Student: The target is a bacterial phospholipase/carboxylesterase/thioesterase domain-containing protein: MNKDIITIGDKQSADINLIWFHGYGANNWSFEPFIKLLNLNLDGRLHVIMPNATMDAGKRSWYPLPKYIDGKVEENNQGLLHSKKLISQLLDEHIDENKRIYLGGFSQGAALSLSMGLANDIKCEGIIAISGYVPSAQELSITNKDVEIYIAHGNKDMTITIDAYNKSIEFLKENGYEPIQFVDDCGHTISKRMIESLTSWLHEKL

The starting binder is a nanobody: QVQLQESGGGLVQAGGSLRLSCAASGSTERFHYMGWYRQAPGKQREFVAISIFGKTIIAGSVKGRFTISRDNAKNTVYLQMNSLEPEDTAVYYCNVVHGGIPYWGQGTQVTVSA

Predicted structure:
């Protein structure tokens, strides 16, 4: 077994194949309970692939973090593009393009899912972004015009603020997307109501 | 910072029982995701049981023998282990996920002798 990847659900019988990206400093283990609950709610109809980010300065990170300097965000787009290429190569043997593919994640993993899904770094029909943002939005080469997007966020999130969330929604709408949105009264977390909302959305896609 | 305190491990003969506990502290908010994992010598850490939003999920290999429960007032999760087998010998780790960050206990050794 590849010890850097956890799989949940039955590949042959599932309706949707979901690739789930964890948050900065987390790992795939931190989301196993959430994914098991989500799949229980969906009657085992997901097959979920949960990779681990590589270590960077003692923490797992998918790509270089933005720097925040006196009211300005400085993003490393070259680092992001490099990371997306490596992640696509890592996951290539786990992806069957004849299957329905969703990308999803939390925090940095949500941001990665939006970046990779919108740019077709991994061809997918759906994106699930919880407590994320669109990274390097002005430099993003959007090529996945038909992807469906679910986005959830906490209105009290102090890690990725509601203002950052609103800018990401504005960007998506300006580019012709109509994401399904769910804002809960919570901080930087996956709330019970977010799980219920996501479950309902996925039921409609099954 | 979230801190976890595990207890209840030890040596037991096959067929016996142990009860593990893990108290979580460092937040005024309820911990909604609490659980147990284990790692046997030379093996990867594996899922045992979780309690998440009032639901429990138990690994198939221990279903019917192990029970997870919690005391929300104390932010404490318990693992009741019955009908122990030598194959249950492992270090058992408490796990909490809070704010998207996993926290792990130091682990408690469970040794089941034949």
């Amino acid at each position: 077994m590849n010890k850097d990847i956890i799989t949940i659900g039955d590949k042959q019988s599932a309706d949707i194949n979901l690739i789930w990206f964890h948050g900065y400093g987390a790992n795939n283990w931190s989301f196993e309970p959430f994914i098991k609950l989500l799949n229980l709610n969906l009657d085992g109809r997901l097959h979920v692939i949960m990779p681990n980010a590589t270590m960077d300065a003692g923490k797992r990170s998918w790509y270089p973090l933005p720097k925040y300097i006196d009211g300005k965000v400085e993003e490393n787009n070259q680092g992001l593009l490099h990371s997306k290429k490596l992640i696509s190569q890592l996951l290539d043997e786990h992806i069957d393009e004849n299957k329905r593919i969703y990308l999803g994640g939390f925090s940095q993993g949500a941001a990665l899912s939006l970046s990779m899904g919108l740019a077709n770094d991994i061809k997918c029909e759906g994106i699930i972004a919880i407590s994320g943002y669109v990274p390097s939005a002005q430099e993003l080469s959007i090529t996945n015009k038909d992807v469906e997007i679910y986005i959830a966020h906490g209105n009290k999130d102090m890690t990725i603020t509601i203002d950052a969330y609103n800018k990401s929604i504005e960007f998506l709408k300006e580019n012709g997307y109509e994401p399904i949105q769910f804002v809960d009264d919570c901080g930087h977390t996956i709330s019970k109501r977010m799980i219920e909302s996501l479950t309902s959305w996925l039921h409609e896609k099954l | 910072q979230v801190q976890l305190q595990e207890s209840g491990g030890g040596l037991v003969q096959a067929g016996g029982s142990l009860r593990l506990s893990c108290a979580a502290s460092g937040s005024t908010e309820r911990f909604h995701y609490m659980g147990w994992y284990r790692q046997a010598p030379g093996k990867q850490r594996e899922f045992v049981a979780i309690s998440i939003f009032g639901k429990t999920i138990i690994a198939g290999s221990v279903k019917g023998r192990f029970t997870i429960s919690r005391d929300n007032a104390k932010n404490t999760v318990y693992l009741q282990m019955n009908s122990l087998e030598p194959e249950d010998t492992a270090v058992y780790y408490c796990n909490v996920v809070h704010g998207g960050i996993p926290y792990w206990g130091q682990g408690t050794q469970v040794t089941v002798s034949a």

Where do they meet?

Tutor: At a largely helical patch of the target, including Trp29 to Phe34, Lys36 and Leu37, flanked by loops around Ala26 and Ser191. The nanobody uses its framework and CDR loops, numbered sequentially rather than by an antibody scheme. All structures and outcomes here are computed, not measured. Each variant is compared with the parent, the best design so far.

Student: What does changing the binder's tyrosine 33 to arginine do?

Tutor: Predicted binding is weaker, so the parent stays. Tyr33, in CDR1, makes no steady contact, and the arginine variant cannot be placed reliably, so contacts don't explain the drop.

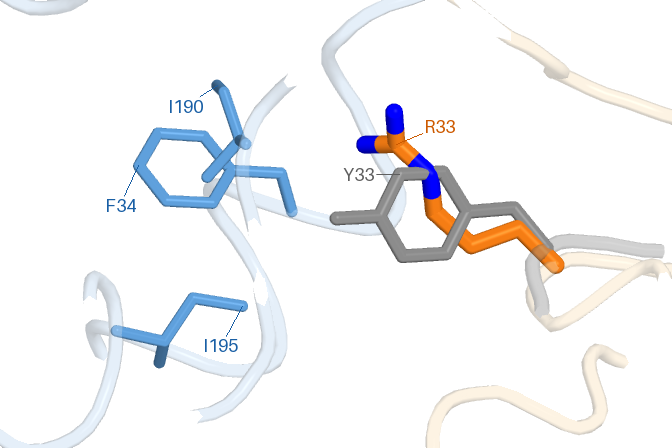
Tyrosine 33 to arginine near target Phe34, Ile190 and Ile195, with the old side chain gray, the new one orange and target residues blue. These views use one predicted model apiece and draw its polar contacts as dashes; the discussion ignores those that don't recur across predictions.

Student: And glycine 100 to methionine, in CDR3?

Tutor: Computed binding goes up sharply, and this becomes the parent. Gly100 only grazes the target's Ala26, Ser30 and Phe106. Met100 lies against Phe31, Phe106 and Ile190, and its backbone hydrogen-bonds to Ser30. Its flexible, nonpolar side chain probably fills a hydrophobic hollow that glycine leaves empty.

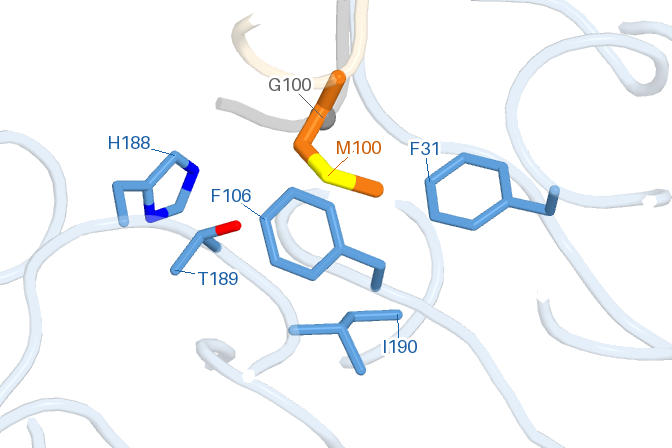
Glycine 100 to methionine, with target Phe31, Phe106 and Ile190.

Student: Lysine 55 to isoleucine, in CDR2?

Tutor: Predicted binding is essentially unchanged, and Lys55 stays. Both side chains rest on the target's Leu37, suggesting that either one's carbons will serve. The binder's Phe53 gains contact with target Ser191, without clear benefit.

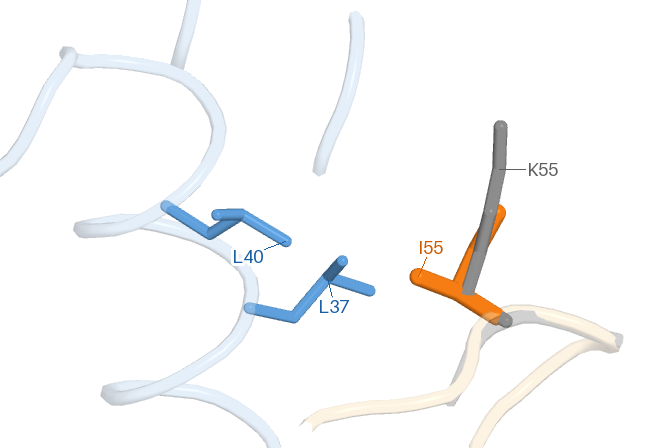
Lysine 55 to isoleucine, with target Leu37 and Leu40.

Student: What about isoleucine 57 to lysine?

Tutor: Predicted binding is much weaker. The parent's Ile57, in CDR2, nestles against the target's Lys36, Leu37 and Leu40, while the variant has no dependable binding position. A charge probably suits those leucines poorly.

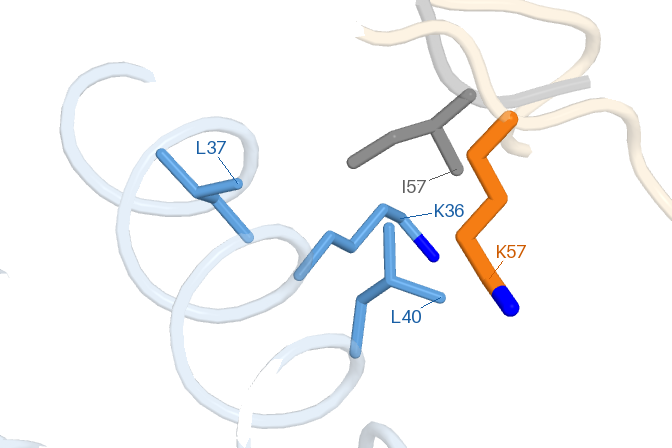
Isoleucine 57 to lysine, with target Lys36, Leu37 and Leu40.

Student: Phenylalanine 53 to leucine, together with isoleucine 57 to glutamate?

Tutor: Computed binding falls steeply. In the parent, Phe53 of CDR2 meets the target's Lys192 and Ile195, and Ile57 covers the leucines. The variant's placement is uncertain, and this pair alone cannot show which edit is responsible.

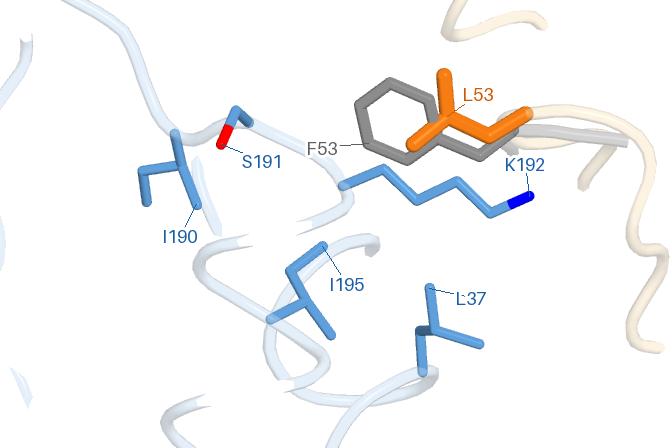
Phenylalanine 53 to leucine, laid onto the parent's pose, with target Leu37, Lys192 and Ile195.

Student: And isoleucine 57 to glutamate alone?

Tutor: Predicted binding is far weaker, again without a trustworthy pose. This edit could account for the previous drop, leaving Leu53's effect unknown. Glutamate might seem a partner for the target's Lys36, but both charges fare badly, suggesting that nonpolar contact matters more.

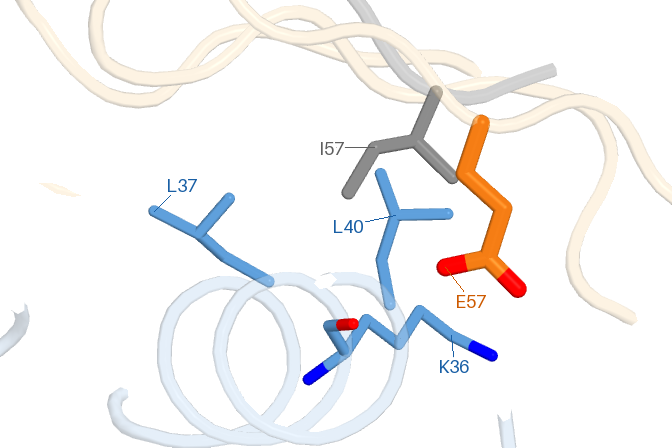
Isoleucine 57 to glutamate, with target Lys36, Leu37 and Leu40.

Student: Lysine 55 to arginine, with isoleucine 57 to threonine?

Tutor: Computed binding goes down a long way. Both original residues touch the target's Leu37, and the variant settles nowhere convincingly. Arginine keeps the charge while threonine is smaller and more polar, but their effects are mixed here.

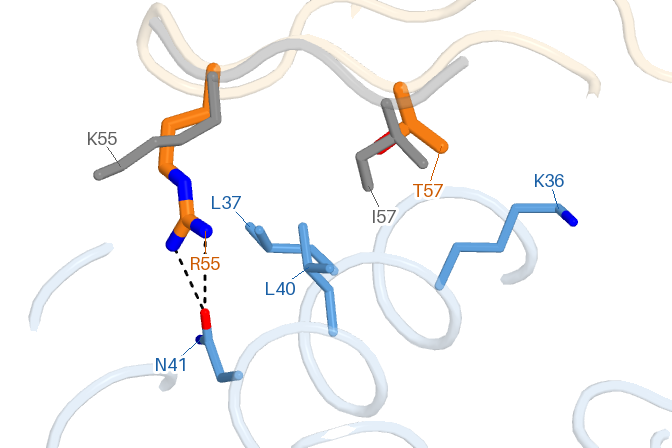
Lysine 55 to arginine and isoleucine 57 to threonine, with target Lys36, Leu37, Leu40 and Asn41.

Student: Phenylalanine 53 to leucine, with isoleucine 57 to leucine?

Tutor: This gives much weaker predicted binding and no reliable pose. Both positions stay hydrophobic, so shape may matter: the ring beside the target's Lys192 and Ile195, isoleucine's branching beside Leu37 and Leu40, or both.

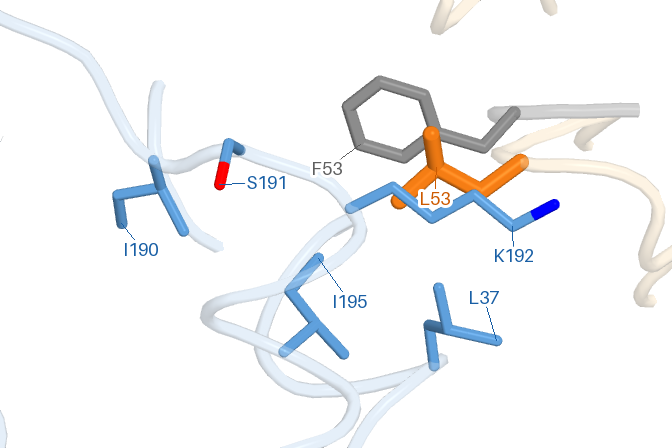
Phenylalanine 53 to leucine, with target Leu37, Lys192 and Ile195.

Student: Isoleucine 57 to threonine by itself?

Tutor: Computed binding drops heavily. Thr57 merely brushes the target's Leu40 and loses Lys36 and Leu37. The binder's Tyr33 also loses target Pro33, and its Ile50 loses Lys36. Threonine branches like isoleucine, so branching without the nonpolar bulk seems insufficient. This edit could also explain the drop with Arg55.

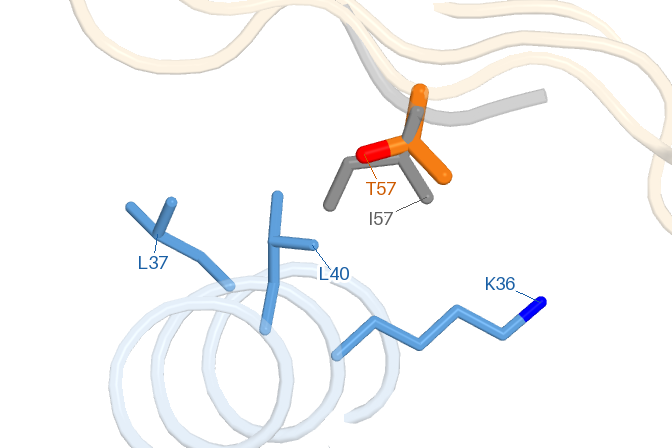
Isoleucine 57 to threonine, with target Lys36, Leu37 and Leu40.

Student: What happens with tyrosine 33 to serine?

Tutor: Predicted binding is stronger, making this the parent. Ser33 touches the target's Pro33, as Tyr33 does in the Met100 design. The gains lie elsewhere: the binder's Phe53 reaches target Leu37 and Ser191, and its Ile101 reaches Ala26. A small residue may let the loops settle closer, which would also fit bulky arginine's poor showing.

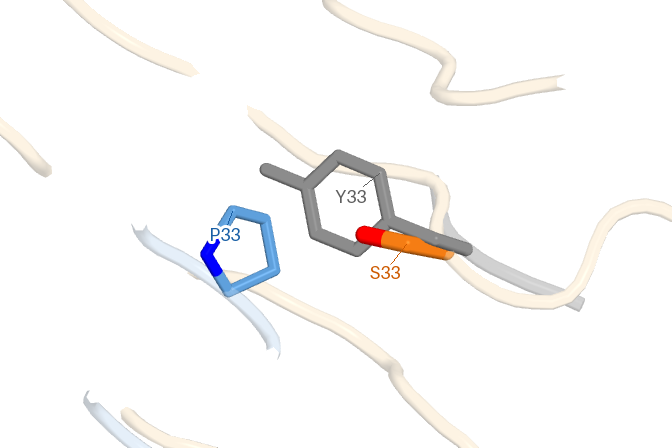
Tyrosine 33 to serine, with target Pro33.

Student: Phenylalanine 53 to aspartate?

Tutor: Predicted binding becomes far weaker. The ring spans the target's Phe34, Leu37, Ser191, Lys192 and Ile195, whereas Asp53 keeps only Leu37 and Lys192. The binder's Pro102 also loses Trp29. New hydrogen bonds, from binder His32 to the backbone of target Ile190 and from binder Lys55 to Asn41, apparently cannot replace that nonpolar surface.

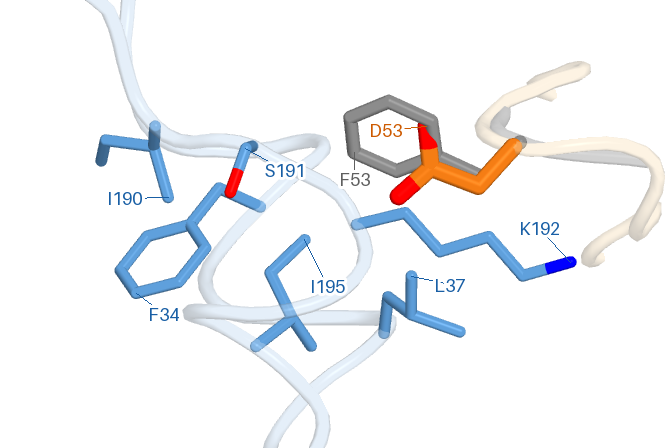
Phenylalanine 53 to aspartate, with target Phe34, Leu37, Lys192 and Ile195.

Student: Histidine 32 to glutamate, plus isoleucine 101 to leucine?

Tutor: Computed binding goes up, and both edits enter the parent. In CDR1, His32 hardly reaches the target's Thr189, while Glu32 hydrogen-bonds to it and leans on Phe34. In CDR3, Leu101 keeps isoleucine's contact with Ala26. The binder's Phe53 loses Ile195. A carboxylate suits threonine's hydroxyl, but neither edit is tested alone, so neither earns separate credit.

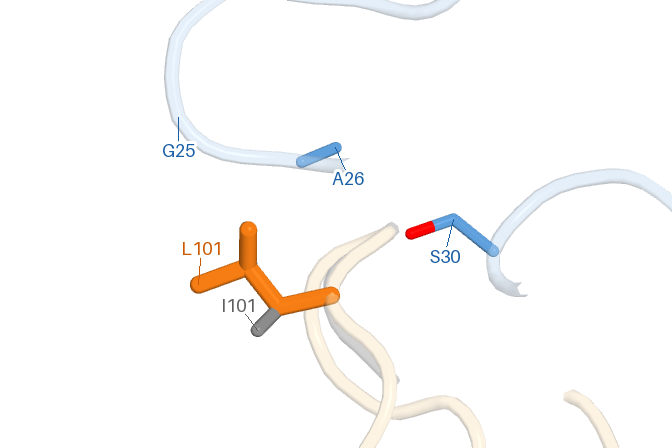
Isoleucine 101 to leucine, with target Gly25, Ala26 and Ser30.

Student: Serine 33 to arginine, with isoleucine 52 to leucine?

Tutor: The pair makes predicted binding much weaker, with no credible placement. In the parent, Ser33 touches the target's Pro33, and Ile52 of CDR2 covers Pro33, Phe34 and Leu37. Arginine may crowd this area, but leucine's different shape could contribute too.

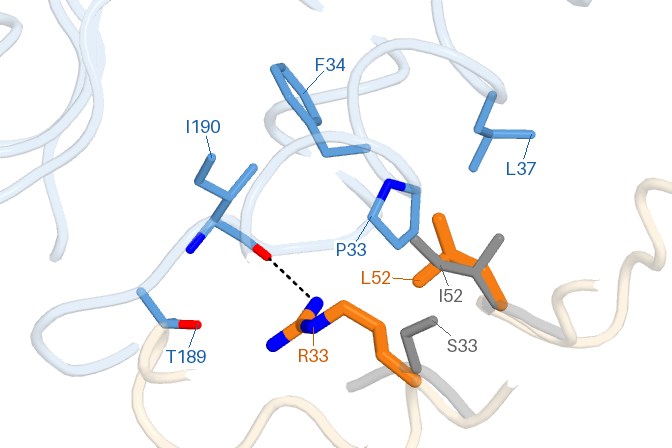
Serine 33 to arginine and isoleucine 52 to leucine, with target Pro33, Phe34 and Leu37.

Student: Proline 102 to phenylalanine, in CDR3?

Tutor: Computed binding holds about level, so Pro102 stays. Proline touches the target's Asn27, Trp29 and Ser30. Phe102 loses Asn27 but adds a backbone hydrogen bond to Ser30, while the binder's Arg45 loses Trp29. Gains and losses may cancel.

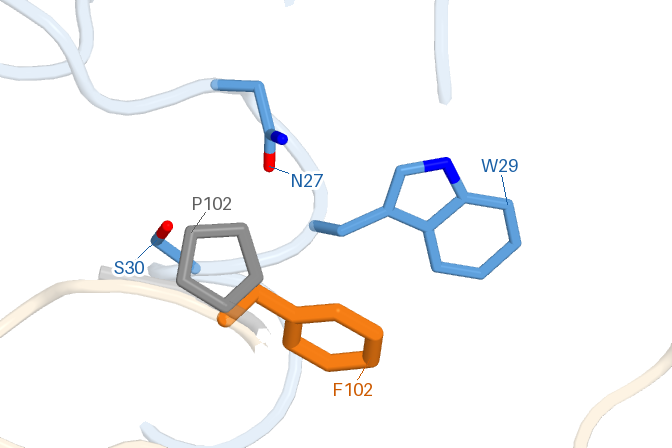
Proline 102 to phenylalanine, with target Asn27, Trp29 and Ser30.

Student: Glycine 99 to arginine?

Tutor: There is little change in predicted binding, and the parent stands. Neither residue makes lasting contact with the target, so this CDR3 position probably faces solvent.

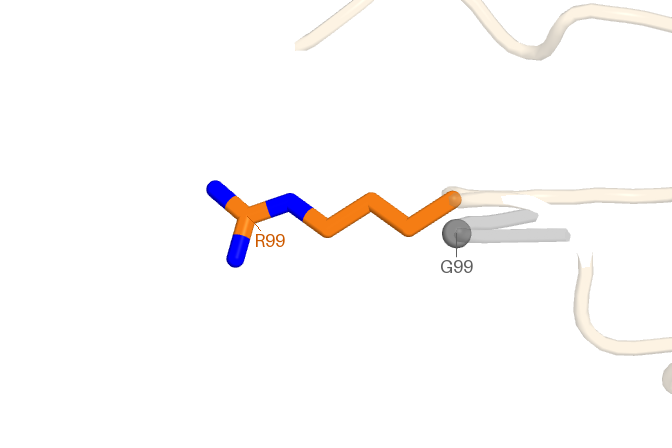
Glycine 99 to arginine, with no target residue close enough to be drawn.

Student: Isoleucine 50 to glutamate, in CDR2?

Tutor: Computed binding goes down greatly. Both residues touch the target's Pro33, so the contacts alone don't explain it. Burying a charge against proline's nonpolar ring is a plausible cost.

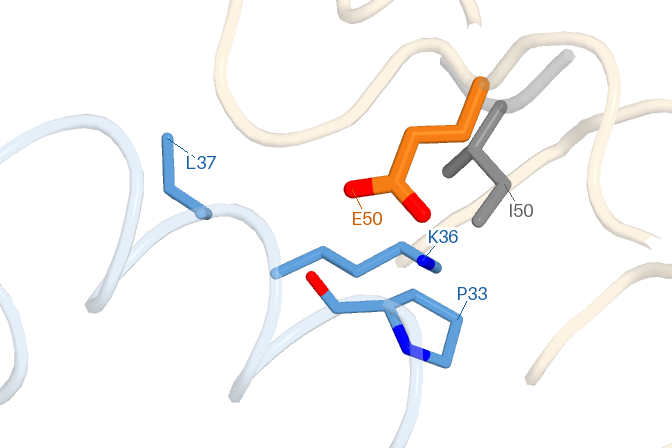
Isoleucine 50 to glutamate, with target Pro33, Lys36 and Leu37.

Student: And isoleucine 50 to valine?

Tutor: Predicted binding stays about the same, and Ile50 is kept. Valine still meets the target's Pro33, though the binder's Pro102 loses Trp29. Set beside glutamate, this suggests that being nonpolar matters more here than exact size.

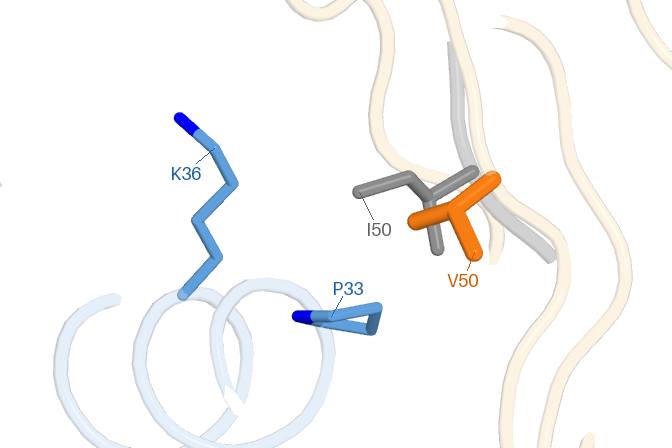
Isoleucine 50 to valine, with target Pro33 and Lys36.

Student: Which design is best overall?

Tutor: The one carrying Glu32, Ser33, Met100 and Leu101. Its predicted binding is far stronger than the starting design's, and its interface is modelled with confidence.

Its sequence is: QVQLQESGGGLVQAGGSLRLSCAASGSTERFESMGWYRQAPGKQREFVAISIFGKTIIAGSVKGRFTISRDNAKNTVYLQMNSLEPEDTAVYYCNVVHGMLPYWGQGTQVTVSA

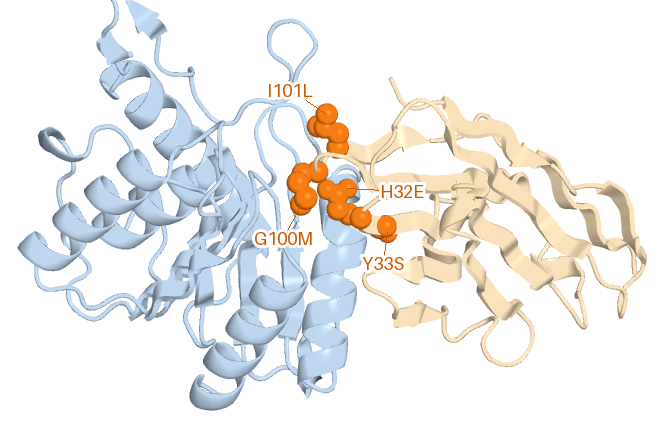
The whole final complex, with the target pale blue, the binder pale orange and side chains that differ from the start as orange spheres.

Student: So what does this target want from a binder?

Tutor: The predictions favor nonpolar side chains of the right shape. The binder's Met100 reaches among the target's Phe31, Phe34, Phe106 and Ile190. Ile57 covers Lys36, Leu37 and Leu40, Phe53 spans Phe34 and Leu37 to Lys192, and Ile52 and either isoleucine or valine at 50 meet Pro33. The predictions also favor small serine at 33 and, as a pair, Leu101 with Glu32, which hydrogen-bonds to target Thr189.

The binder's framework Tyr37, Arg45 and Trp104 surround the target's Trp29, Tyr37 hydrogen-bonds to the target's own Glu32, and Phe47 meets Lys36, though none of these is varied. Binder positions 55, 99 and 102 tolerate the single edits tried. The predictions argue against arginine at 33, acidic residues at 50 or 53, and charged or small polar residues at 57, even where a nearby target lysine seems to invite a salt bridge.